The target is an AcrR family transcriptional regulator from Saccharopolyspora.

Target sequence: MSRGYHHGELRAALVRAARELIAERGVAEFSVAEVARRCAVSSAAPYRHFADRNALLAAVALSVAHELHDEVTAATARHTDPARRLADAAAAYTGYLIRHGTGLPTVFAGPLRGDRFPELRTAGRELTDEYLSLCFAVSPSAERALLLLEQLLTQAHGYATFYLDGVLSMQGYDLDVVTAKSAEAALTTINGSRLS

Starting nanobody, numbered sequentially along the chain: QVQLQESGGGVVGPGGSLRLACAFSGRTSDINLYAWFRQTPGEERDFVAAIDEVKGRISYGDFVEGRFTITRDNAKNTVNLQMNFLKPEDTADYYCAALEFYFLTLIKDYWGQGTQVTVSS

A model of the two together, with the target as the first chain:
């Protein structure tokens, strides 16, 4: 066990290292052993804090959920118009994924979807409600709201993914421009759903 | 994990009223939305009403025109649909649904067996 860690510091360092590895390589490619090496601790040390790889992944997913929820709340606070608030919530997802290299794919890892991680489920429900309540505010029906949520999430994710893959940056767009484009695209989709 | 049971259907004359109830049980902590839909043979399922479990937000299908009211009864674990001024075109099977999300994605919908409403002229 490394000398560099005091009470509680190793757990946080393991989560940070896991997040960095996931941002670099994706969820499928990270391992507890690589996380341990990055923290300069023995391969056994993480298991004092996390029962297995999925427990560490769940801690990462929980941090992602809380951080995204905070950014959505901050982004939507700037306006009172529900359509603008929803567009800003969608753009907040785009900006978050670009800055951190992690987002919904982390929380969709198959082993996390069961009953094992109730705090993660609660965080997910609260994040979902922020978006869903705004979708209902701009939609005439539940089915229209649900379709809109799917469309906006897909679109916001697409902007983030194309930026990270270099597609949008070939046009000279930076993070702020791509995030603004995500918001304006969201407004277009919202307004189109109201006309149909 | 969630079980739904509708009740309250029946036969009523035009202009009459019925109250449908959807009793739910099981693991409901992940449900974001309860809804009523209706279906006539050979047609797609129409949206009737929905209630959001977190903020209590309510929405109705356009054809409702103020005639139906959805409510949540926390004591009985039911979602109820009060239907007034019923018309022959309201004749349908009525279904209760519960929608479970995982991180912004609808992953599971739960449905009851349905309850028949017949508005006979």
């Amino acid at each position: 066990m490394s000398r560099g860690y005091h009470h509680g510091e190793l757990r946080a360092a393991l989560v940070r290292a896991a997040r960095e590895l996931i941002a670099e390589r994706g969820v499928a490619e990270f391992s507890v052993a690589e996380v341990a090496r990055r923290c300069a601790v023995s391969s056994a040390a993480p298991y004092r804090h996390f029962a297995d790889r999925n427990a560490l992944l769940a801690a990462v997913a929980l941090s992602v959920a809380h951080e995204l929820h905070d950014e959505v709340t901050a982004a939507t606070a700037r306006h009172t118009d529900p359509a603008r608030r929803l567009a800003d919530a969608a753009a907040a997802y785009t900006g978050y994924l670009i800055r951190h290299g992690t987002g919904l794919p982390t929380v969709f890892a198959g082993p996390l979807r069961g009953d094992r991680f109730p705090e993660l489920r609660t965080a997910g429900r609260e994040l979902t409600d922020e978006y869903l309540s705004l979708c209902f505010a701009v939609s005439p029906s539940a089915e229209r709201a649900l379709l809109l949520l799917e469309q906006l999430l897909t679109q916001a994710h697409g902007y983030a993914t194309f930026y990270l893959d270099g597609v949008l940056s070939m046009q000279g767009y930076d993070l702020d421009v791509v995030t603004a484009k995500s918001a304006e695209a969201a407004l277009t989709t919202i307004n189109g759903s109201r006309l149909s | 994990q969630v079980q739904l049971q509708e009740s309250g259907g029946g036969v009523v004359g035009p202009g009459g009223s019925l109250r449908l109830a959807c009793a739910f049980s099981g693991r409901t902590s992940d449900i974001n939305l309860y809804a009523w839909f209706r279906q006539t043979p050979g047609e797609e399922r129409d949206f009737v009403a929905a209630i959001d479990e977190v903020k209590g937000r309510i929405s109705y299908g356009d054809f409702v025109e103020g005639r139906f009211t959805i409510t949540r009864d926390n004591a009985k674990n039911t979602v109820n649909l009060q239907m007034n001024f019923l018309k022959p075109e309201d004749t349908a099977d009525y279904y209760c649904a519960a929608l479970e999300f995982y991180f912004l994605t609808l992953i599971k919908d739960y449905w009851g067996q349905g309850t028949q409403v017949t508005v006979s002229s």

Every structure and binding change here comes from computer prediction rather than lab measurement.

Does changing the nanobody's glutamate 53 to aspartate, serine 59 to glycine and glutamate 100 to proline cost us any binding?

Prediction: Yes, a lot, compared with the reference (the best design so far). In CDR2, Glu53 and Ser59 only graze target Arg125 and Phe136, while Glu100 in CDR3 has no steady partner. The variant has no reliable pose, perhaps because proline or glycine disturbs a loop.

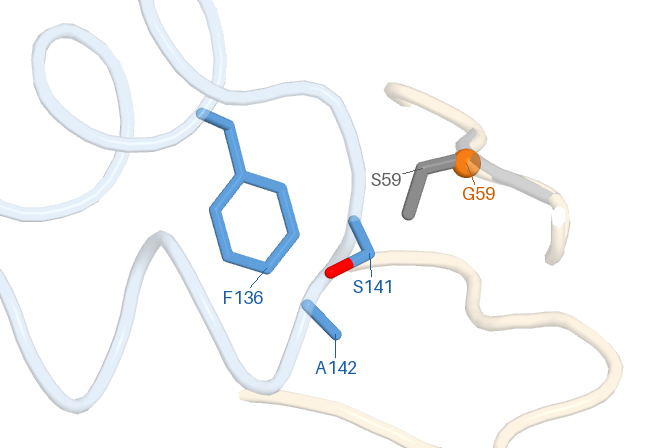
Serine 59 to glycine, overlaid on the reference pose near target Phe136, with the old side chain gray, the new orange and the target blue. Dashes in these pictures mark polar contacts in a single prediction; the text follows the consensus of the predictions, so the two can differ.

Where do arginine 57 to methionine and leucine 104 to asparagine fall: enhancing, reducing or neutral?

Prediction: Strongly affinity-reducing, with no dependable pose. Arg57 only brushes target Ser133, but the binder's Leu104 nestles among target Leu104, Leu127, Thr128, Tyr131 and Leu153. A polar amide probably suits that greasy pocket poorly, though neither change is isolated.

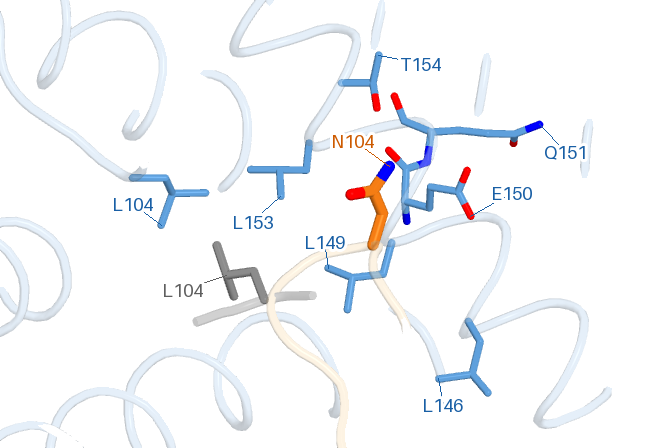
Leucine 104 to asparagine, overlaid on the reference pose near target Leu104, Leu149 and Leu153.

Suppose we change serine 59 to glycine and phenylalanine 103 to valine. Is that an upgrade?

Prediction: No, a large downgrade, and the pose becomes uncertain. The Phe103 ring in CDR3 lies against target Ala65, Leu104, Val107, Leu120, Gly124 and Leu127. Valine likely cannot fill that space, although Gly59 may share the blame.

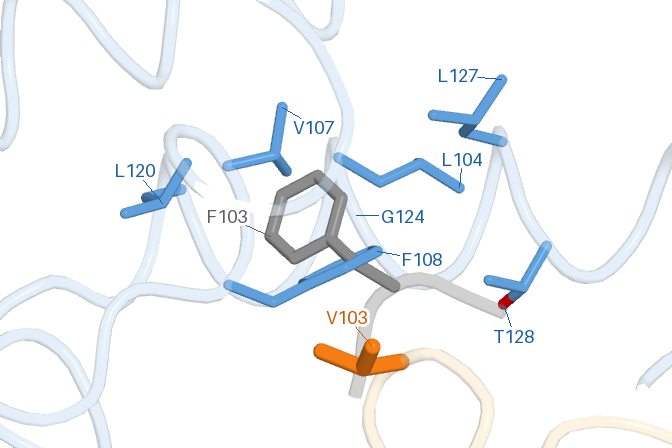
Phenylalanine 103 to valine, with target Val107, Leu120 and Leu127.

Does arginine 27 to tryptophan cost us anything?

Prediction: No cost; binding holds, and the reference stays. Arg27 in CDR1 forms a salt bridge with target Asp115, whereas tryptophan finds no lasting contact. That bridge appears dispensable.

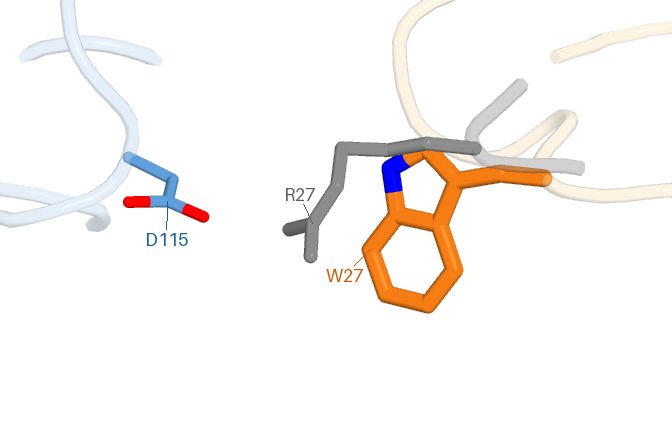
Arginine 27 to tryptophan, with target Asp115.

How should we categorise isoleucine 31 to leucine with tyrosine 102 to lysine?

Prediction: Strongly affinity-reducing, without a trustworthy pose. Ile31 just skims target Arg125. Tyr102 hydrogen-bonds to the target's Val107 backbone and rests against Val107, Phe108 and Arg113. Losing the ring and putting a positive charge near an arginine is the likelier problem.

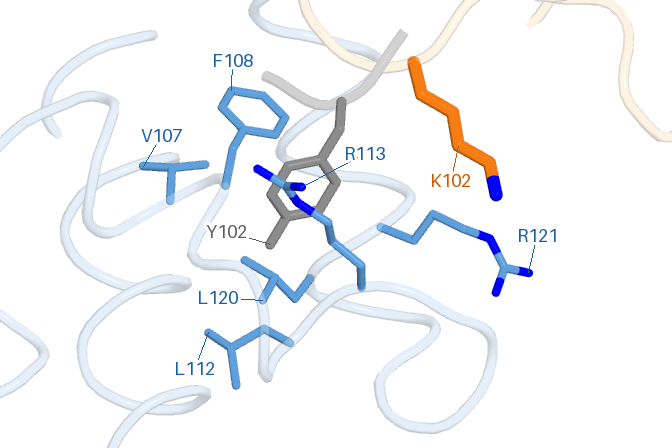
Tyrosine 102 to lysine, with target Val107, Phe108 and Arg113.

Would leucine 104 to isoleucine be an upgrade?

Prediction: No, a downgrade, with no settled pose. Leucine fills its pocket and makes a backbone hydrogen bond to target Thr128. Isoleucine is similarly greasy but branches closer to the backbone, suggesting that shape matters here.

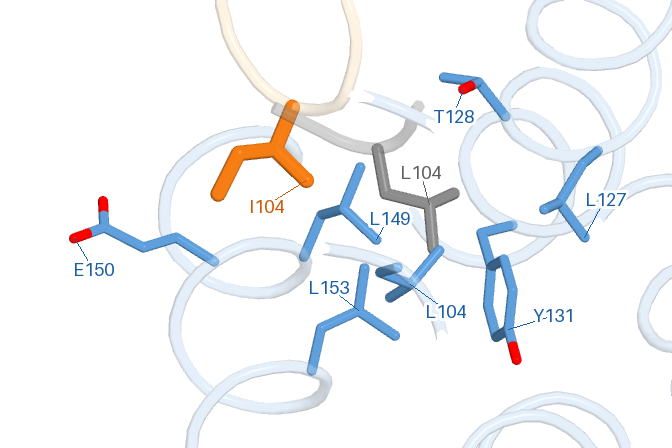
Leucine 104 to isoleucine, with target Leu127, Thr128, Tyr131 and Leu153.

Is there a cost to serine 29 to arginine, isoleucine 31 to leucine and aspartate 52 to arginine?

Prediction: Yes, binding is lost. Ser29 makes a backbone hydrogen bond to target Arg125, which Ile31 grazes, and Asp52 sits near the like-charged target Asp129. Reversing that charge sounds helpful, but the variant cannot be placed reliably. Either arginine may be too bulky.

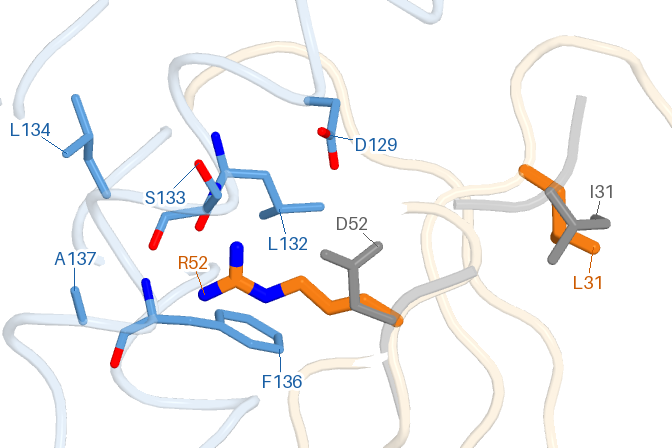
Aspartate 52 to arginine and isoleucine 31 to leucine, overlaid on the reference pose near target Asp129 and Phe136.

Is tyrosine 102 to aspartate enhancing, reducing or neutral?

Prediction: Affinity-reducing, and the pose is unresolved. A negative charge near target Arg113 apparently cannot replace the ring's contacts with target Val107 and Phe108.

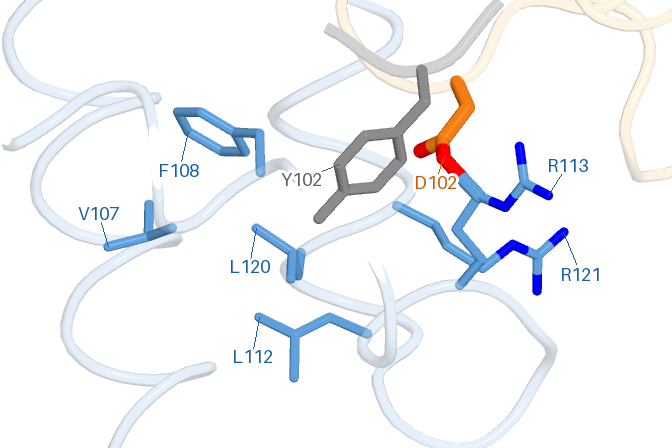
Tyrosine 102 to aspartate, with target Val107, Phe108 and Arg113.

Suppose someone swaps leucine 99 to asparagine. Does binding benefit?

Prediction: Yes, an upgrade, and this becomes the reference. Leu99 in CDR3 leans on target Leu146, which asparagine hardly reaches. Elsewhere, Arg57 settles against target Ser133, Tyr102 moves its hydrogen bond from the target's Val107 backbone to that of Phe108, and Phe103 leaves Val107. These shifts do not clearly explain the gain.

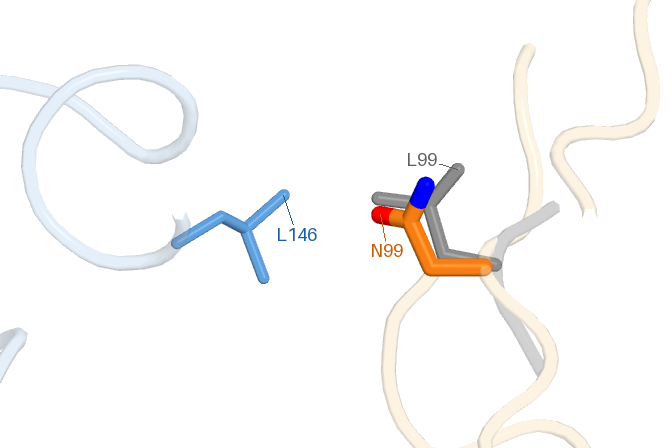
Leucine 99 to asparagine, with target Leu146.

Does isoleucine 107 to threonine cost us binding?

Prediction: Yes, heavily, leaving no credible pose. Ile107 in CDR3 rests on target Arg113. That contact alone seems too modest to explain the drop, so isoleucine may also support its own loop.

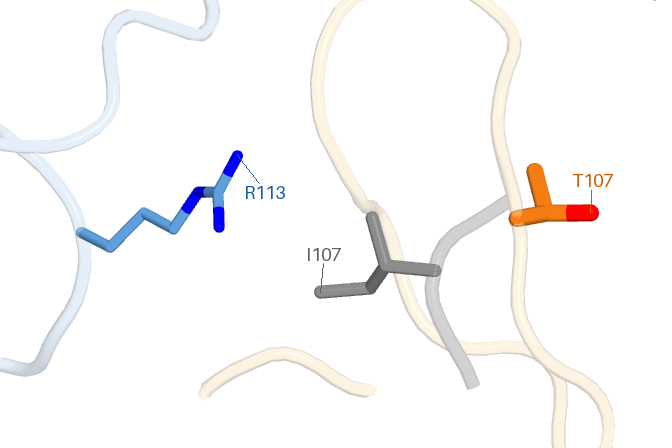
Isoleucine 107 to threonine, with target Arg113.

Which category fits leucine 33 to methionine with alanine 50 to isoleucine?

Prediction: Strongly affinity-reducing, with the pose in doubt. Leu33 in CDR1 contacts target Phe136, and Ala50 in CDR2 brushes target Ala142. A longer side chain and a bulkier one may together crowd this patch.

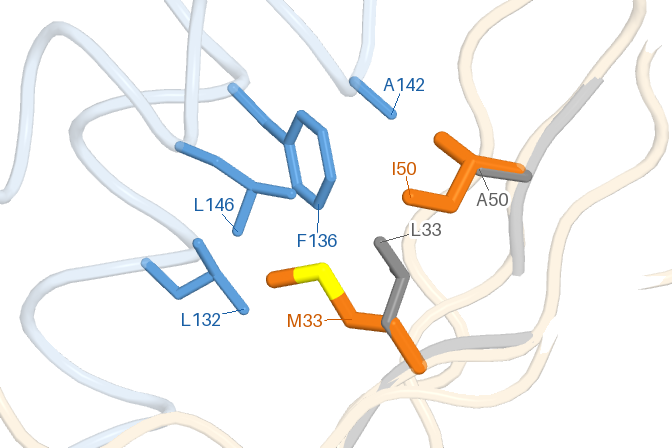
Leucine 33 to methionine and alanine 50 to isoleucine, overlaid on the reference pose near target Phe136 and Ala142.

Would asparagine 99 to serine, tyrosine 102 to phenylalanine and leucine 104 to methionine make an upgrade?

Prediction: No, a large downgrade, with no firm pose. Asn99 has little contact to lose. Phenylalanine lacks the hydroxyl Tyr102 can offer the target's Phe108 backbone, and flexible methionine may fit the pocket less snugly than leucine. Their effects cannot be separated.

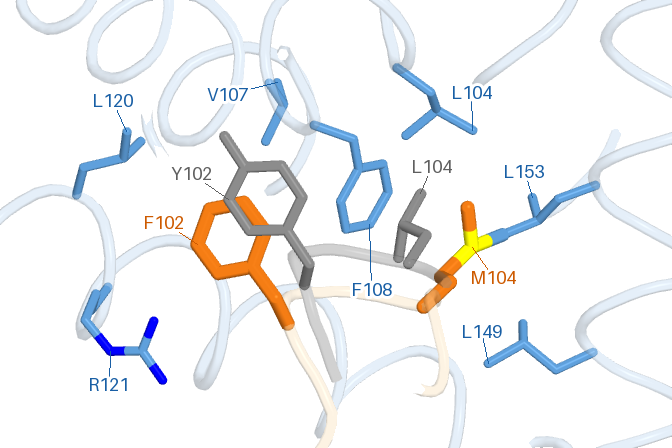
Leucine 104 to methionine and tyrosine 102 to phenylalanine, with target Phe108 and Leu153.

Do we pay anything for valine 54 to phenylalanine?

Prediction: Yes, binding drops. Val54 in CDR2 sits against target Arg125 and Asp129, while phenylalanine meets Glu126 instead. Hydrogen bonds from Asn32 to target Arg125 and from the binder's Leu104 to target Thr128 disappear, suggesting that the ring nudges the nanobody out of position.

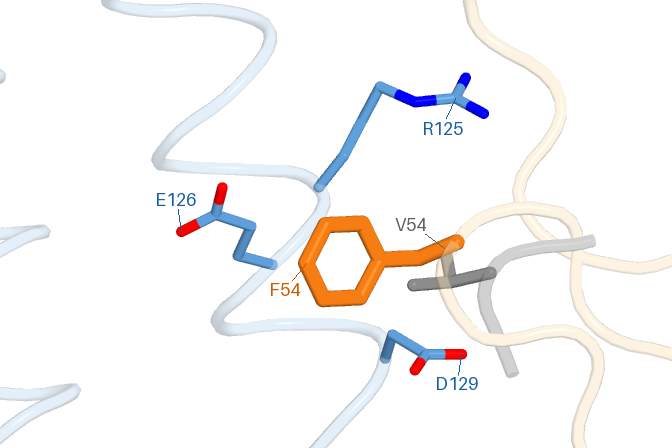
Valine 54 to phenylalanine, with target Arg125, Glu126 and Asp129.

What category do asparagine 32 to tyrosine and phenylalanine 101 to threonine belong in?

Prediction: Strongly affinity-reducing, with no convincing pose. Asn32 hydrogen-bonds to the target's Arg125 backbone and touches Thr128, while Phe101 covers target Thr128, Leu132, Leu146 and Leu149. Tyrosine may crowd the first site, and threonine may underfill the second.

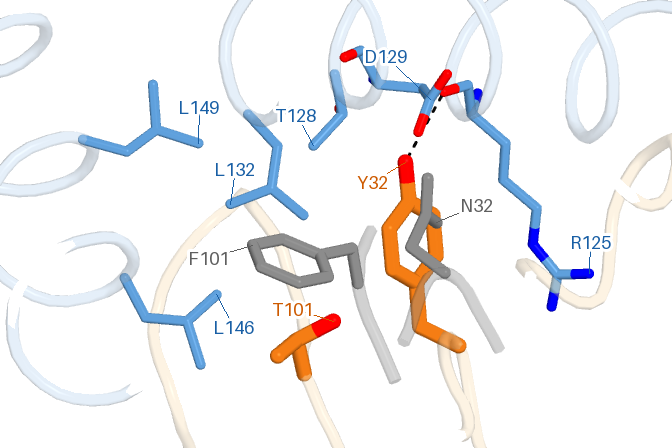
Asparagine 32 to tyrosine and phenylalanine 101 to threonine, with target Arg125, Thr128, Leu132 and Leu146.

Suppose we try serine 29 to asparagine and asparagine 32 to aspartate. An upgrade?

Prediction: No, a large downgrade, and the placement is unreliable. Ser29 now only skims target Arg121 and Arg125. Aspartate cannot donate Asn32's side-chain hydrogen bond to the target backbone and brings negative charge near target Asp129, making it the likelier cause.

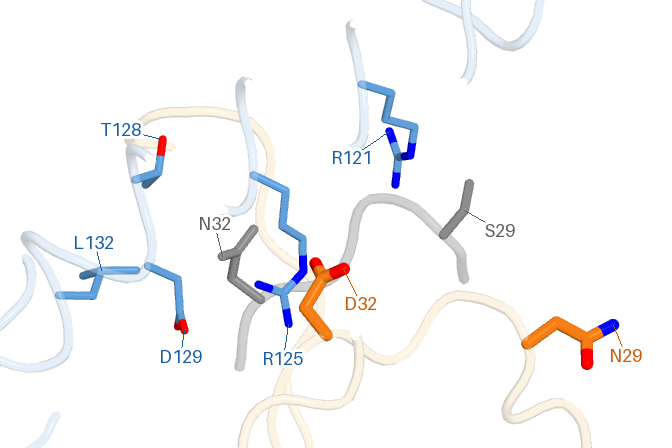
Asparagine 32 to aspartate and serine 29 to asparagine, with target Arg121, Arg125 and Asp129.

Do aspartate 52 to threonine and lysine 55 to serine cost us anything?

Prediction: No, they gain a great deal of binding, giving a new reference. Where Asp52 faced a like charge, Thr52 hydrogen-bonds to target Asp129 and contacts Leu132 and Phe136. Ser55 trades lysine's salt bridge with target Glu130 for hydrogen bonds to Asp129 and Ser133. Ala50 and Ser59 also settle onto target Phe136, so the small hydroxyl pair seems to let CDR2 sit closer.

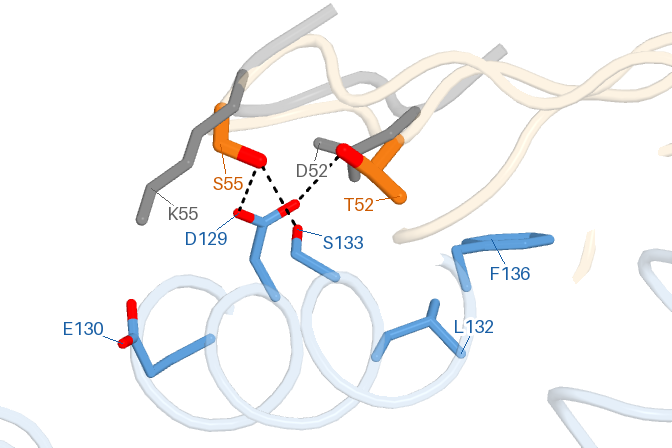
Aspartate 52 to threonine and lysine 55 to serine, with target Asp129, Glu130, Ser133 and Phe136.

How do we classify leucine 33 to valine, arginine 57 to serine and tyrosine 102 to tryptophan?

Prediction: Affinity-enhancing, and all three carry forward. Val33 keeps target Phe136 but gives up Leu132 and Leu146, which Asn32 and Asn99 respectively pick up. Ser57 adds a hydrogen bond to target Ser133. Trp102 bonds to the target's Val107 backbone instead of Phe108's and extends its packing from Phe108 and Arg113 to Leu112, Leu120 and Arg121. The broader ring plausibly helps, but the credit is shared.

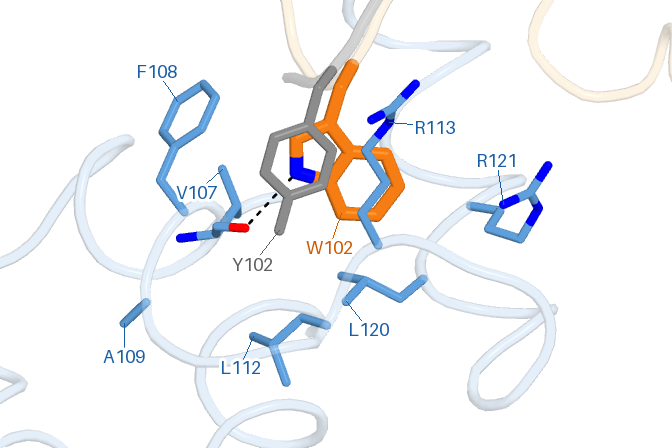
Tyrosine 102 to tryptophan, with target Val107, Phe108, Leu112, Arg113, Leu120 and Arg121.

That variant is the best overall, with a confidently modelled interface and far better predicted binding than the start. It carries Val33, Thr52, Ser55, Ser57, Asn99 and Trp102.

Final sequence: QVQLQESGGGVVGPGGSLRLACAFSGRTSDINVYAWFRQTPGEERDFVAAITEVSGSISYGDFVEGRFTITRDNAKNTVNLQMNFLKPEDTADYYCAANEFWFLTLIKDYWGQGTQVTVSS

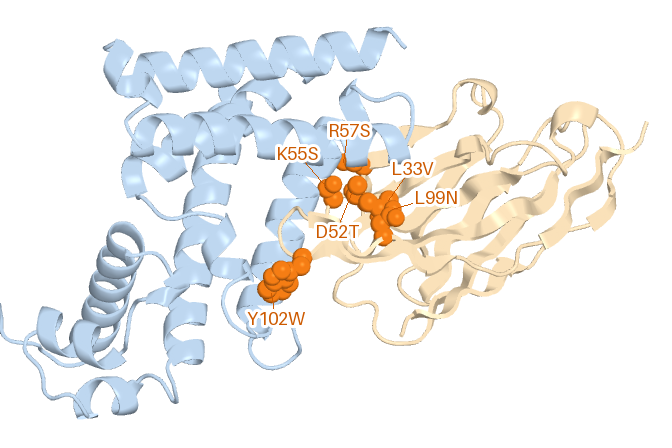
The final complex, with the target pale blue, the binder pale orange and changed side chains as orange spheres.

The predictions favor a hydrophobic CDR3 core: Phe101 over target Leu132 and Leu146, Phe103 against Val107 and Leu120, and leucine specifically at 104, beside target Leu127 and Tyr131. Position 102 seems to want an aromatic ring that can donate a hydrogen bond. Isoleucine beats threonine at 107, and asparagine beats leucine at 99.

Along the target helix bearing Asp129, Ser133 and Phe136, they favor small hydroxyl side chains at binder positions 52, 55 and 57, compact residues at 33, 50 and 54, and Asn32 bonded to the target's Arg125 backbone. They argue against charge at 52 or 102, extra bulk at 54 and, less certainly, smaller residues at 101 or 103. The salt bridge from binder position 27 appears optional.